User: The target is a DUF1573 domain-containing protein from Bacteroidota.

Target sequence: MKKLKISALLAVLAFSTYYAEVLPVANNAIVNVIADAIKWKAESIDVGNIPQGTPKLIRFEFTNTSKAPIIIENVAPACGCTTADYTKTPIAPGKKGFVAANFNAANPGAFVKTVTVTTSDSKTPKTLSFKGTVVAK

Starting binder sequence: GDYYYYYRRMKSADDRRRARQALLYYLYEYPYDRRKIRRKMRRYLRRNGYSRRDARDGYYYARGYLAERFKDYDDDYYYFFYQ

Structure prediction before any mutation:
């Protein structure tokens, strides 16, 4: 696990005019300027046919389009068939984060599964989904 | 420590979320200046309708939340932002 040192953080902060614009704006800048804080590359992914018993990794990527850092506070798969991983460190303005689902593909048949993501910028959790068909051996 | 005390004093989940997001913003903007972060964070909350006590509680709640959330990543990182 890489550690984020203060000197690296300062280099990032010194680069952007975004930094300067956010500082002087007002006491409500965090809430009022964020129209759409997170932009997901895809919120639903169809994985097609996958073989029974071979775990499938599904990645959901997003960009922080807001002017404040965002953290992923919780990721909850809907079933025990899925484990999740996600970006653990703060996602700075303009940077990308991810949520990954590792689906065990144990039961044959068509499936639709969800992962619920809670982020620091919103009181409304985001539902991500993946679907496909597990093909029996 | 103080995280659970301040957690219980917050009146709603939305108040907790707002406090956390505000502190994230000020930590990003003022990475070396703990006193300025505390002052601006509490002033922000006061301007958004929180009493002096509730603004203080919100700041310490959010500080405890982030310290707990990141305790296993880097003690220097945690110490630098909060000490």
């Amino acid at each position: 696990m890489k550690k984020l040192k203060i000197s690296a953080l300062l280099a990032v902060l010194a680069f952007s005019t975004y930094y300067a614009e956010v500082l002087p704006v007002a006491n409500n800048a965090i809430v009022n300027v964020i129209a759409d804080a997170i932009k997901w590359k895809a919120e639903s992914i169809d994985v097609g046919n996958i073989p029974q018993g071979t775990p499938k990794l599904i990645r959901f990527e997003f960009t922080n389009t807001s002017k404040a850092p965002i953290i992923i506070e919780n990721v909850a798969p809907a079933c025990g068939c899925t484990t999740a991983d996600y970006t653990k460190t703060p996602i700075a303005p303009g940077k990308k984060g991810f949520v990954a689902a590792n689906f065990n593909a144990a039961n044959p048949g068509a499936f639709v599964k969800t992962v619920t993501v809670t982020t620091s910028d919103s009181k409304t959790p985001k539902t991500l989904s993946f679907k496909g068909t597990v093909v029996a051996k | 420590g103080d995280y659970y005390y301040y957690y219980r004093r917050m009146k709603s989940a939305d108040d907790r979320r707002r406090a956390r997001q505000a502190l994230l913003y000020y930590l990003y903007e003022y990475p070396y200046d703990r006193r300025k972060i505390r002052r601006k964070m509490r002033r922000y909350l006061r301007r958004n309708g929180y009493s002096r006590r509730d603004a203080r509680d919100g700041y310490y709640y959010a500080r405890g939340y982030l310290a707990e959330r990141f305790k296993d990543y880097d003690d220097d990182y945690y110490y630098f932002f909060y000490q």

Model: Every structure and outcome here is a computational prediction, not an assay result.

User: The first trial is Y73A in the binder. Is it neutral for binding?

Model: Yes, it is predicted to be about neutral. Y73, in a binder loop, rests against target K88. Alanine keeps no lasting contact and the binder repositions, so the ring seems dispensable here. The starting design remains the incumbent, the best so far.

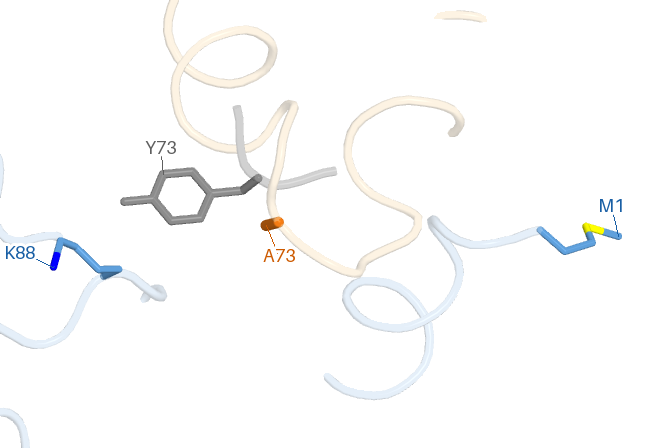
Y73A near target M1 and K88, with the old side chain gray, the new one orange and target residues blue. Here and below, any dashes link polar atoms that lie close in one sampled model; the discussion ignores those that don't recur across predictions.

User: True or false: L66R makes the binder weaker.

Model: False; predicted binding barely shifts. L66, in binder helix 4, only grazes target I71, and arginine finds no stable partner. As the binder resettles, its F80 and F81 reach target P90 and F81 also meets P69, while its Y73 leaves target K88. These changes may offset each other. The mutation is not kept.

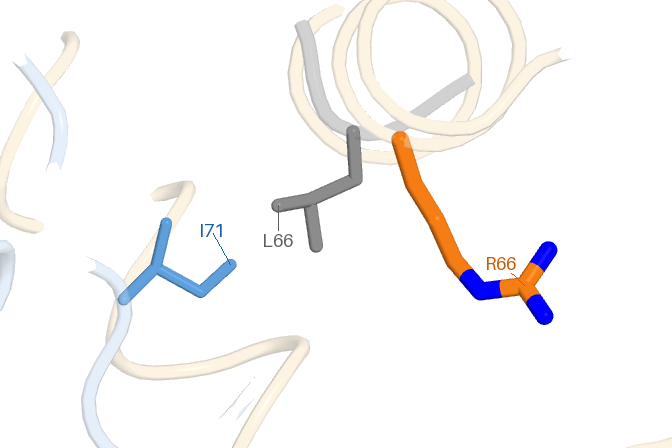
L66R beside target I71.

User: Were the binder to carry L24I, P31D and Y32F, how would it fare against the incumbent?

Model: Likely worse, with no reliable binding arrangement predicted. L24, in binder helix 2, lies against target I71, whereas the binder's loop residue P31 just brushes target L9 and its Y32 has no regular partner. Isoleucine's different branching could spoil the fit with I71, but the three effects cannot be separated.

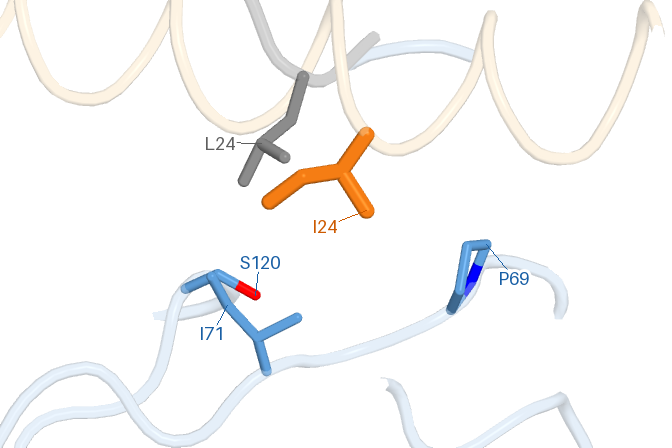
L24I with target P69, I71 and S120.

User: Claim: the Y65W and R69A variant binds about as well as the incumbent. True or false?

Model: False; it is predicted to bind far worse, and its placement is uncertain. In binder helix 4, Y65 covers target I71 and E73, while R69 hydrogen-bonds to the backbone of target I72 and K88. Tryptophan may be too bulky, and alanine leaves nothing to reach the target. Either could matter.

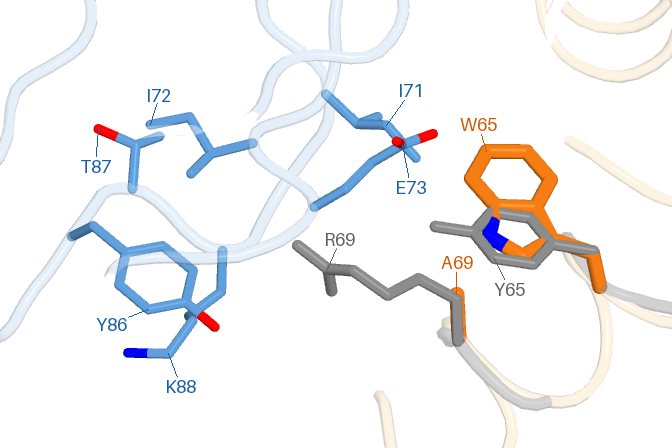
R69A and Y65W laid onto the earlier design's pose, near target I71, I72, E73 and K88.

User: Does a variant with Y28F, F70V and Y77F hold the target more tightly?

Model: Seemingly not; its predicted grip loosens greatly, with no dependable docking. Binder Y28 sits against target L13, P69 and P93, binder F70 against target I71 and P90, and binder Y77 against target L4. Both tyrosines lose their hydroxyls, and valine may be too short to reach P90, but no single cause is isolated.

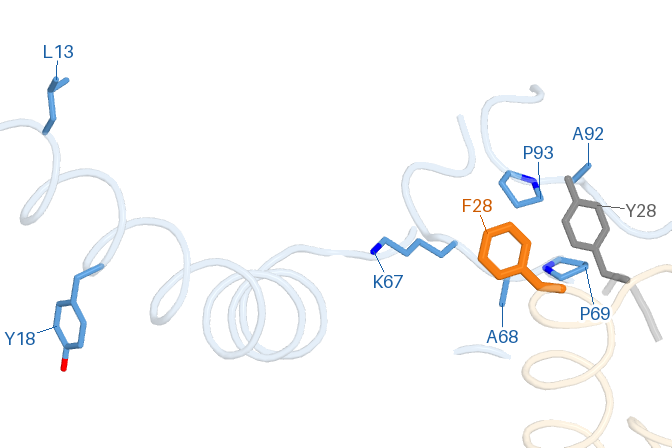
Y28F among target L13, P69 and P93.

User: Is R69K with Y73R a gain-of-affinity pair?

Model: No, it reduces predicted affinity and leaves the binding mode unclear. Lysine keeps the charge of binder R69 but may not reproduce its hydrogen bonds to the target backbone. Y73R puts a positive charge where the ring met target K88, which is also positive, so repulsion is another possibility.

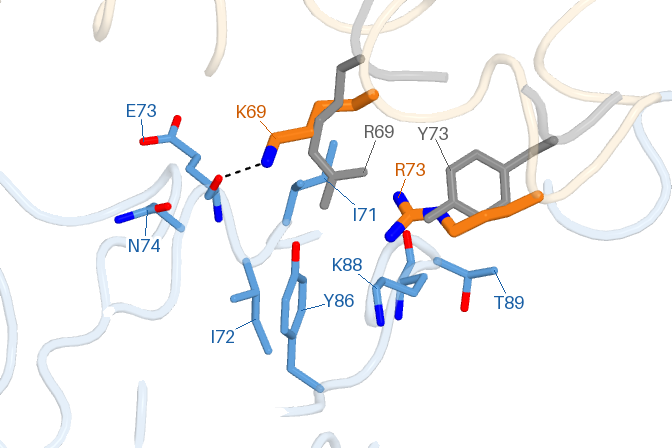
R69K and Y73R near target I72, K88 and T89.

User: Are Q21R, Y28L and R69Y together a neutral change?

Model: No, they are predicted to be highly detrimental, and no convincing complex emerges. Q21, in binder helix 2, hydrogen-bonds to target S120 and the backbone of P69, a spot arginine may overfill. The binder also loses the ring facing target P69 and P93, and the arginine bonded to target I72 and K88. The cause remains unresolved.

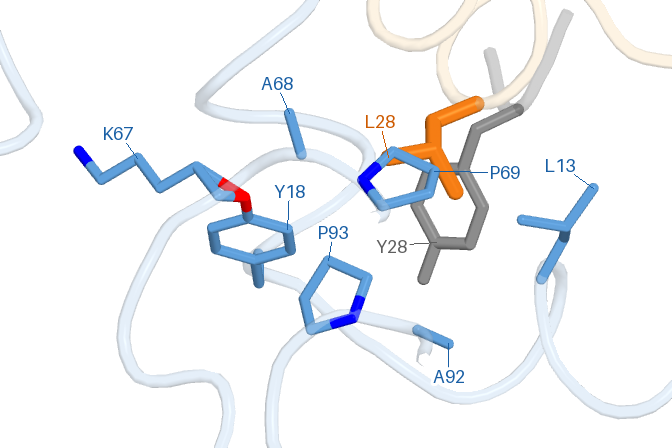
Y28L laid onto the earlier design's pose, near target L13, P69 and P93.

User: True or false: L24P weakens binding.

Model: True, it becomes much weaker in the prediction, with no well-defined placement. Proline removes the leucine that meets target I71. It also lacks the backbone hydrogen that a helix needs, so it probably distorts binder helix 2, which carries much of the interface.

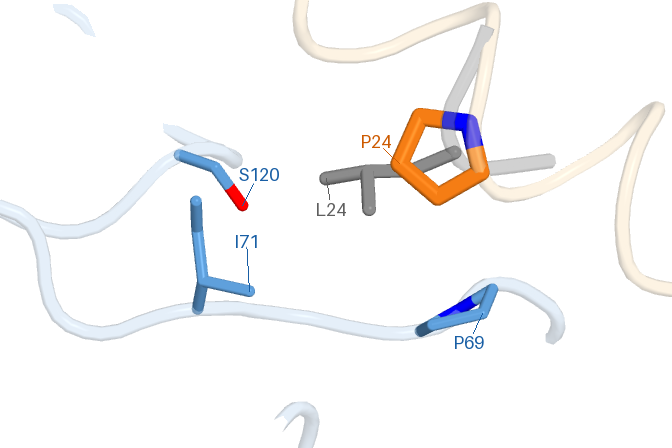
L24P laid onto the earlier design's pose, beside target P69, I71 and S120.

User: How would a binder with L24A, Y73R and D74E compare with the incumbent?

Model: Likely far worse, and the modelled docking is unreliable. Alanine shortens the side chain facing target I71, and arginine again brings positive charge near target K88. Binder D74 has no consistent contact to lose. The shortened L24 is a plausible cause, though this trial cannot single it out.

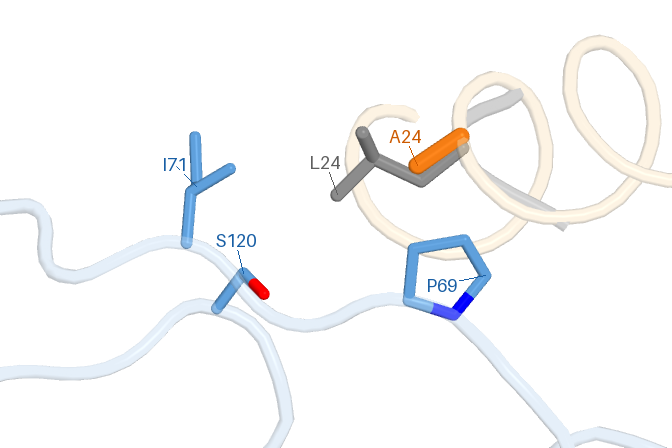
L24A laid onto the earlier design's pose, near target P69, I71 and S120.

User: Claim: L24V, Y25K and Y28W together leave binding about equal. True or false?

Model: False; predicted binding is far worse, without a trustworthy arrangement. All three lie in binder helix 2. Valine has less reach toward target I71, lysine replaces a ring lying against target I30 and A68, and tryptophan enlarges the ring by target P69 and P93. The result does not judge any one of them individually.

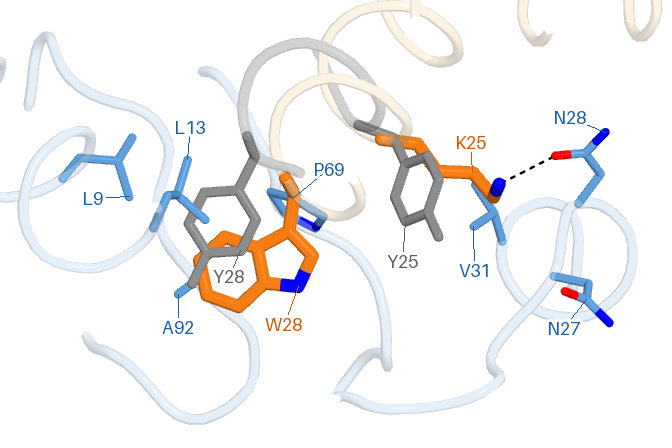
Y28W and Y25K with target L13, N27, P69 and A92.

User: Does the L24D and L66D variant hold on more tightly?

Model: Seemingly not; its modelled grip is far looser, and its position is in doubt. Both binder leucines face target I71, L24 firmly and L66 marginally. Burying carboxylates against a hydrophobic side chain is costly, which probably contributes.

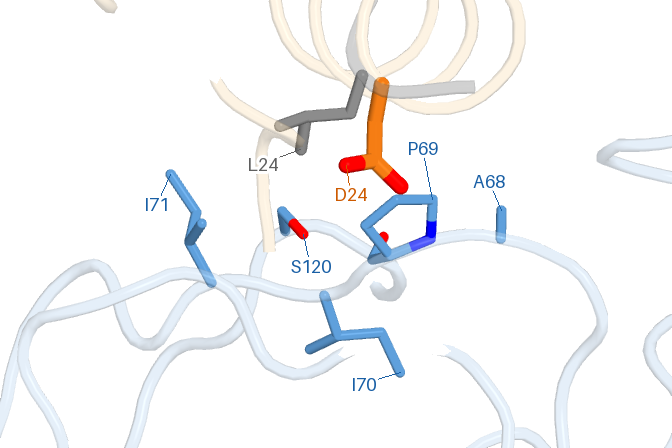
L24D laid onto the earlier design's pose, near target P69, I70 and I71.

User: Is Y28K a gain-of-affinity mutation?

Model: No, predicted affinity falls sharply and no credible complex remains. Binder Y28 offers a flat face to target L13, P69 and P93, and proline rings pair well with aromatics. A flexible, charged lysine presumably cannot cover this nonpolar patch.

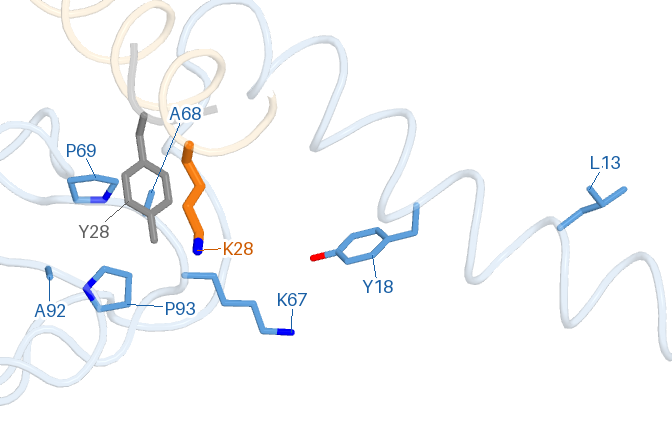
Y28K facing target L13, P69 and P93.

User: Is L24A on its own neutral?

Model: No, it is predicted to be severely detrimental, with the binder's placement unresolved. Alanine suits helices, so the likely problem is the lost hydrophobic contact with target I71. This mutation alone could account for the earlier result with Y73R and D74E.

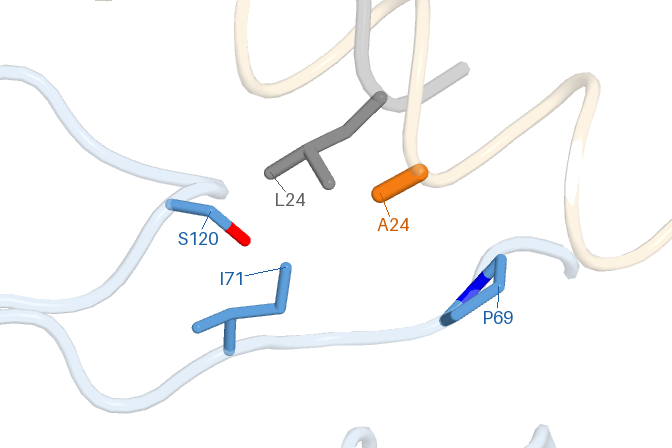
L24A beside target P69, I71 and S120.

User: True or false: E29M makes the binder weaker.

Model: False; computed binding hardly changes. Neither glutamate nor methionine at this position in binder helix 2 engages the target consistently, which may be why the swap matters little even though the binder moves. The starting design is still the incumbent.

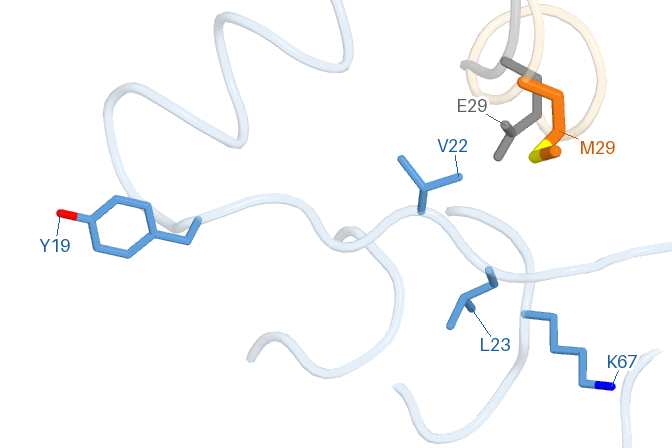
E29M with target Y19, V22, L23 and K67.

User: Were the binder to carry D14E and F70L, how would it fare?

Model: Likely better than the incumbent. Binder E14, like the aspartate before it, only skims target K123. Binder L70 keeps the phenylalanine's contact with target P90 but gives up I71. Meanwhile, binder R17 gains a hydrogen bond to the backbone of target S120, and binder R69 leans against target K88. The benefit may be indirect and cannot be assigned to either mutation. Both are carried forward in the new incumbent.

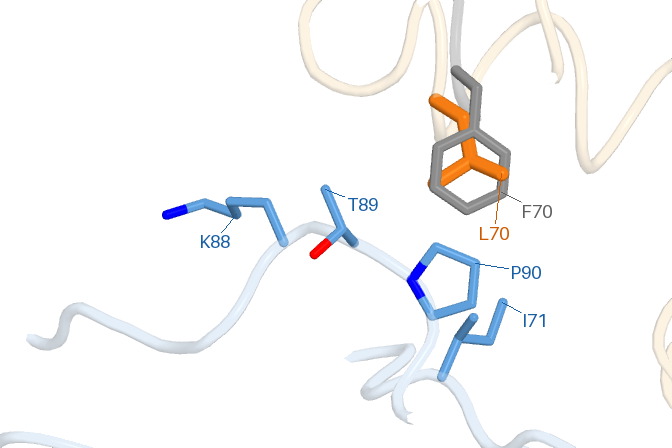
F70L near target I71, K88, T89 and P90.

User: Claim: adding A13L, Y28W and R69F leaves binding about equal to the incumbent's. True or false?

Model: False; the variant is predicted to bind better. Binder L13 reaches target K123, where alanine had no steady partner. W28 keeps the tyrosine's contacts with target P69 and P93, extends to target L13, S16 and A92, and hydrogen-bonds to T17 through backbone. F69 trades the arginine's hydrogen bonds for contact with target E73.

The binder also shifts, its R20 bonding to the backbone of target S120 as its R17 lets go, and its Y25 leaving target A68. Broader nonpolar coverage may explain the gain, though no mutation earns the credit alone. Evidently W28 can be accommodated and R69 is replaceable. All three join the incumbent.

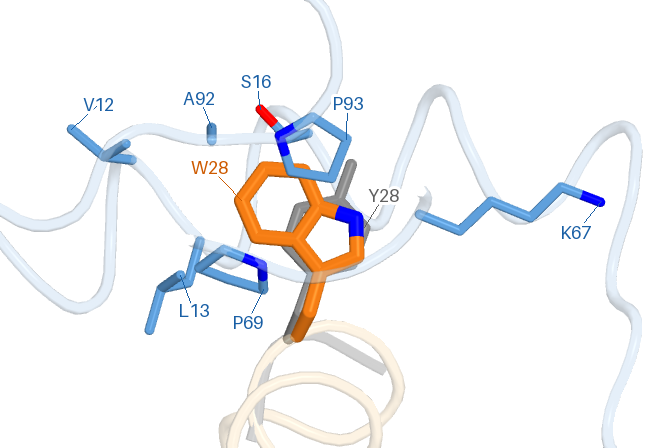
Y28W with the old binder laid onto the new pose, among target L13, S16, P69, A92 and P93.

User: Does adding Q21L and D74E tighten the hold?

Model: Seemingly not; the predicted hold is far weaker, and the docking becomes uncertain. Binder Q21 hydrogen-bonds to target S120 and the backbone of P69, which leucine's side chain cannot do. Since binder D74 only grazes target L9, Q21L is the likelier cause, though it is not tested alone.

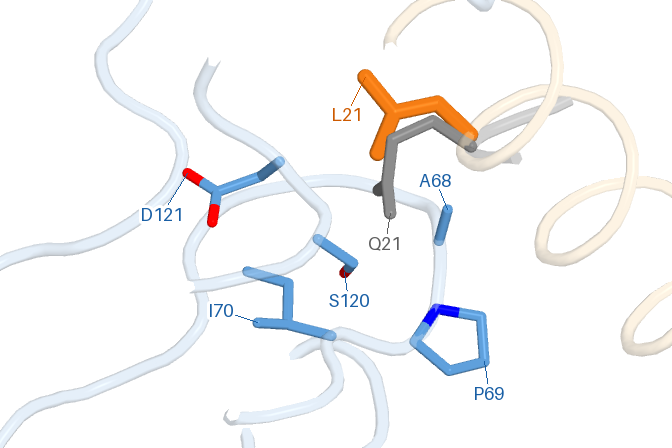
Q21L laid onto the earlier design's pose, near target P69, S120 and D121.

User: Is Y73A a gain-of-affinity mutation in the current incumbent?

Model: Yes, predicted affinity improves. Here binder Y73 touches target L9 and T89, while alanine sits against K88 and T89. The binder readjusts: its E14 forms a salt bridge with target K123, although its R17 loses contact there, and its D75 and Y77 meet target P90 and P69, respectively. Removing the ring may let the loop settle closer. The mutation is kept, and its earlier neutral result suggests that its value depends on the surrounding residues.

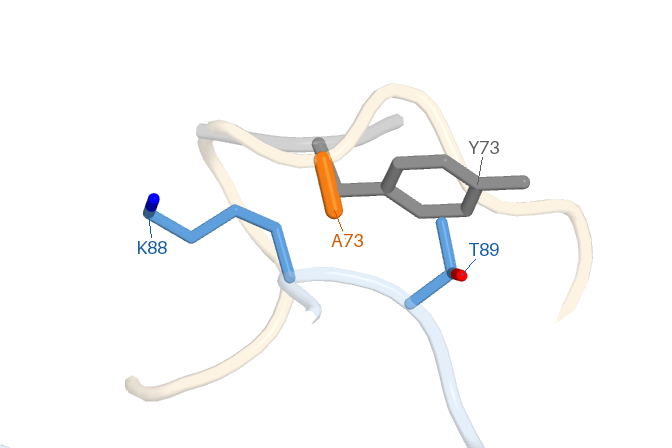
Y73A with the old binder laid onto the new pose, beside target K88 and T89.

User: Are S12H and R20T together neutral?

Model: No, they are predicted to be strongly detrimental, leaving no clear binding mode. Binder R20 forms a salt bridge with target E73 and hydrogen-bonds to the backbone of S120 and S122. Threonine has neither the charge nor the reach for that. Binder S12, in a loop, has no regular contact, so R20T is the more probable cause.

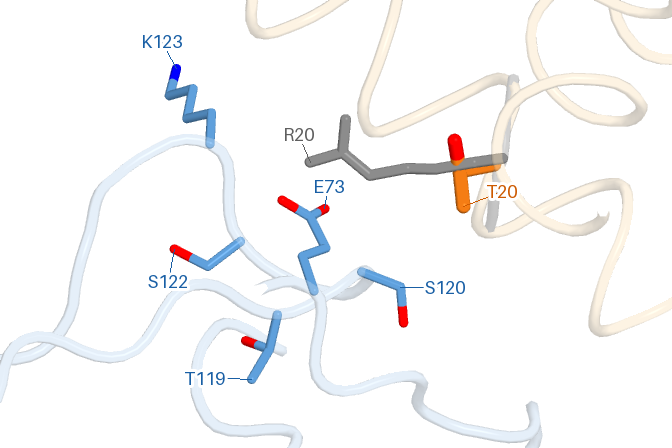
R20T laid onto the earlier design's pose, near target E73, S120 and S122.

User: Which design is best overall?

Model: The one carrying A13L, D14E, Y28W, R69F, F70L and Y73A. It is predicted to bind far better than the start, with a confidently modelled interface.

Final sequence: GDYYYYYRRMKSLEDRRRARQALLYYLWEYPYDRRKIRRKMRRYLRRNGYSRRDARDGYYYARGYLAEFLKDADDDYYYFFYQ

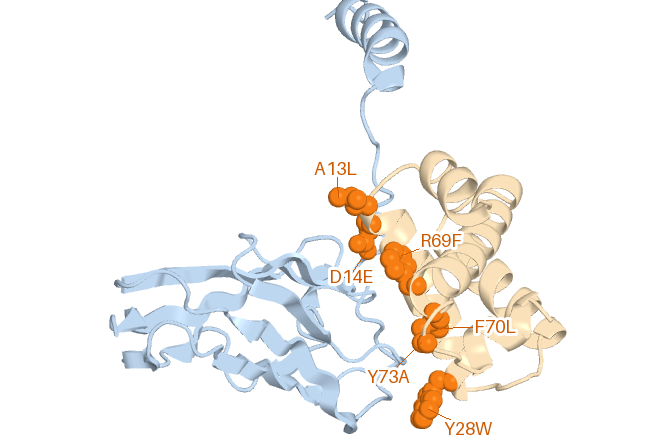
The final complex, with the target pale blue, the binder pale orange and side chains that differ from the start as orange spheres.

User: What does this target want from a binder?

Model: The predictions favor a nonpolar center covering the target's loop residues P69, I71, P90 and P93. On the binder, that means leucine at 24 against target P69 and I71, a large aromatic at 28 over target P69, A92 and P93, and leucine at 70 against target I71 and P90. Single mutations give the firmest support for positions 24 and 28.

Beside that center, they favor binder R20 pairing with target E73 and the backbone of S120 and S122, and a polar Q21 against target S120 and D121, though its hydrogen bonds do not persist in the final model. Binder Y65 and F69 also meet target E73, while binder L13 and E14 give target K123 a nonpolar neighbor and an opposite charge. These preferences rest on combined mutations. With them in place, a small residue at binder 73 is favored near target K88 and T89.

The predictions argue against shortening binder L24 or replacing it with proline, placing charge on the nonpolar center, and, more tentatively, removing the polar groups of binder R20 and Q21.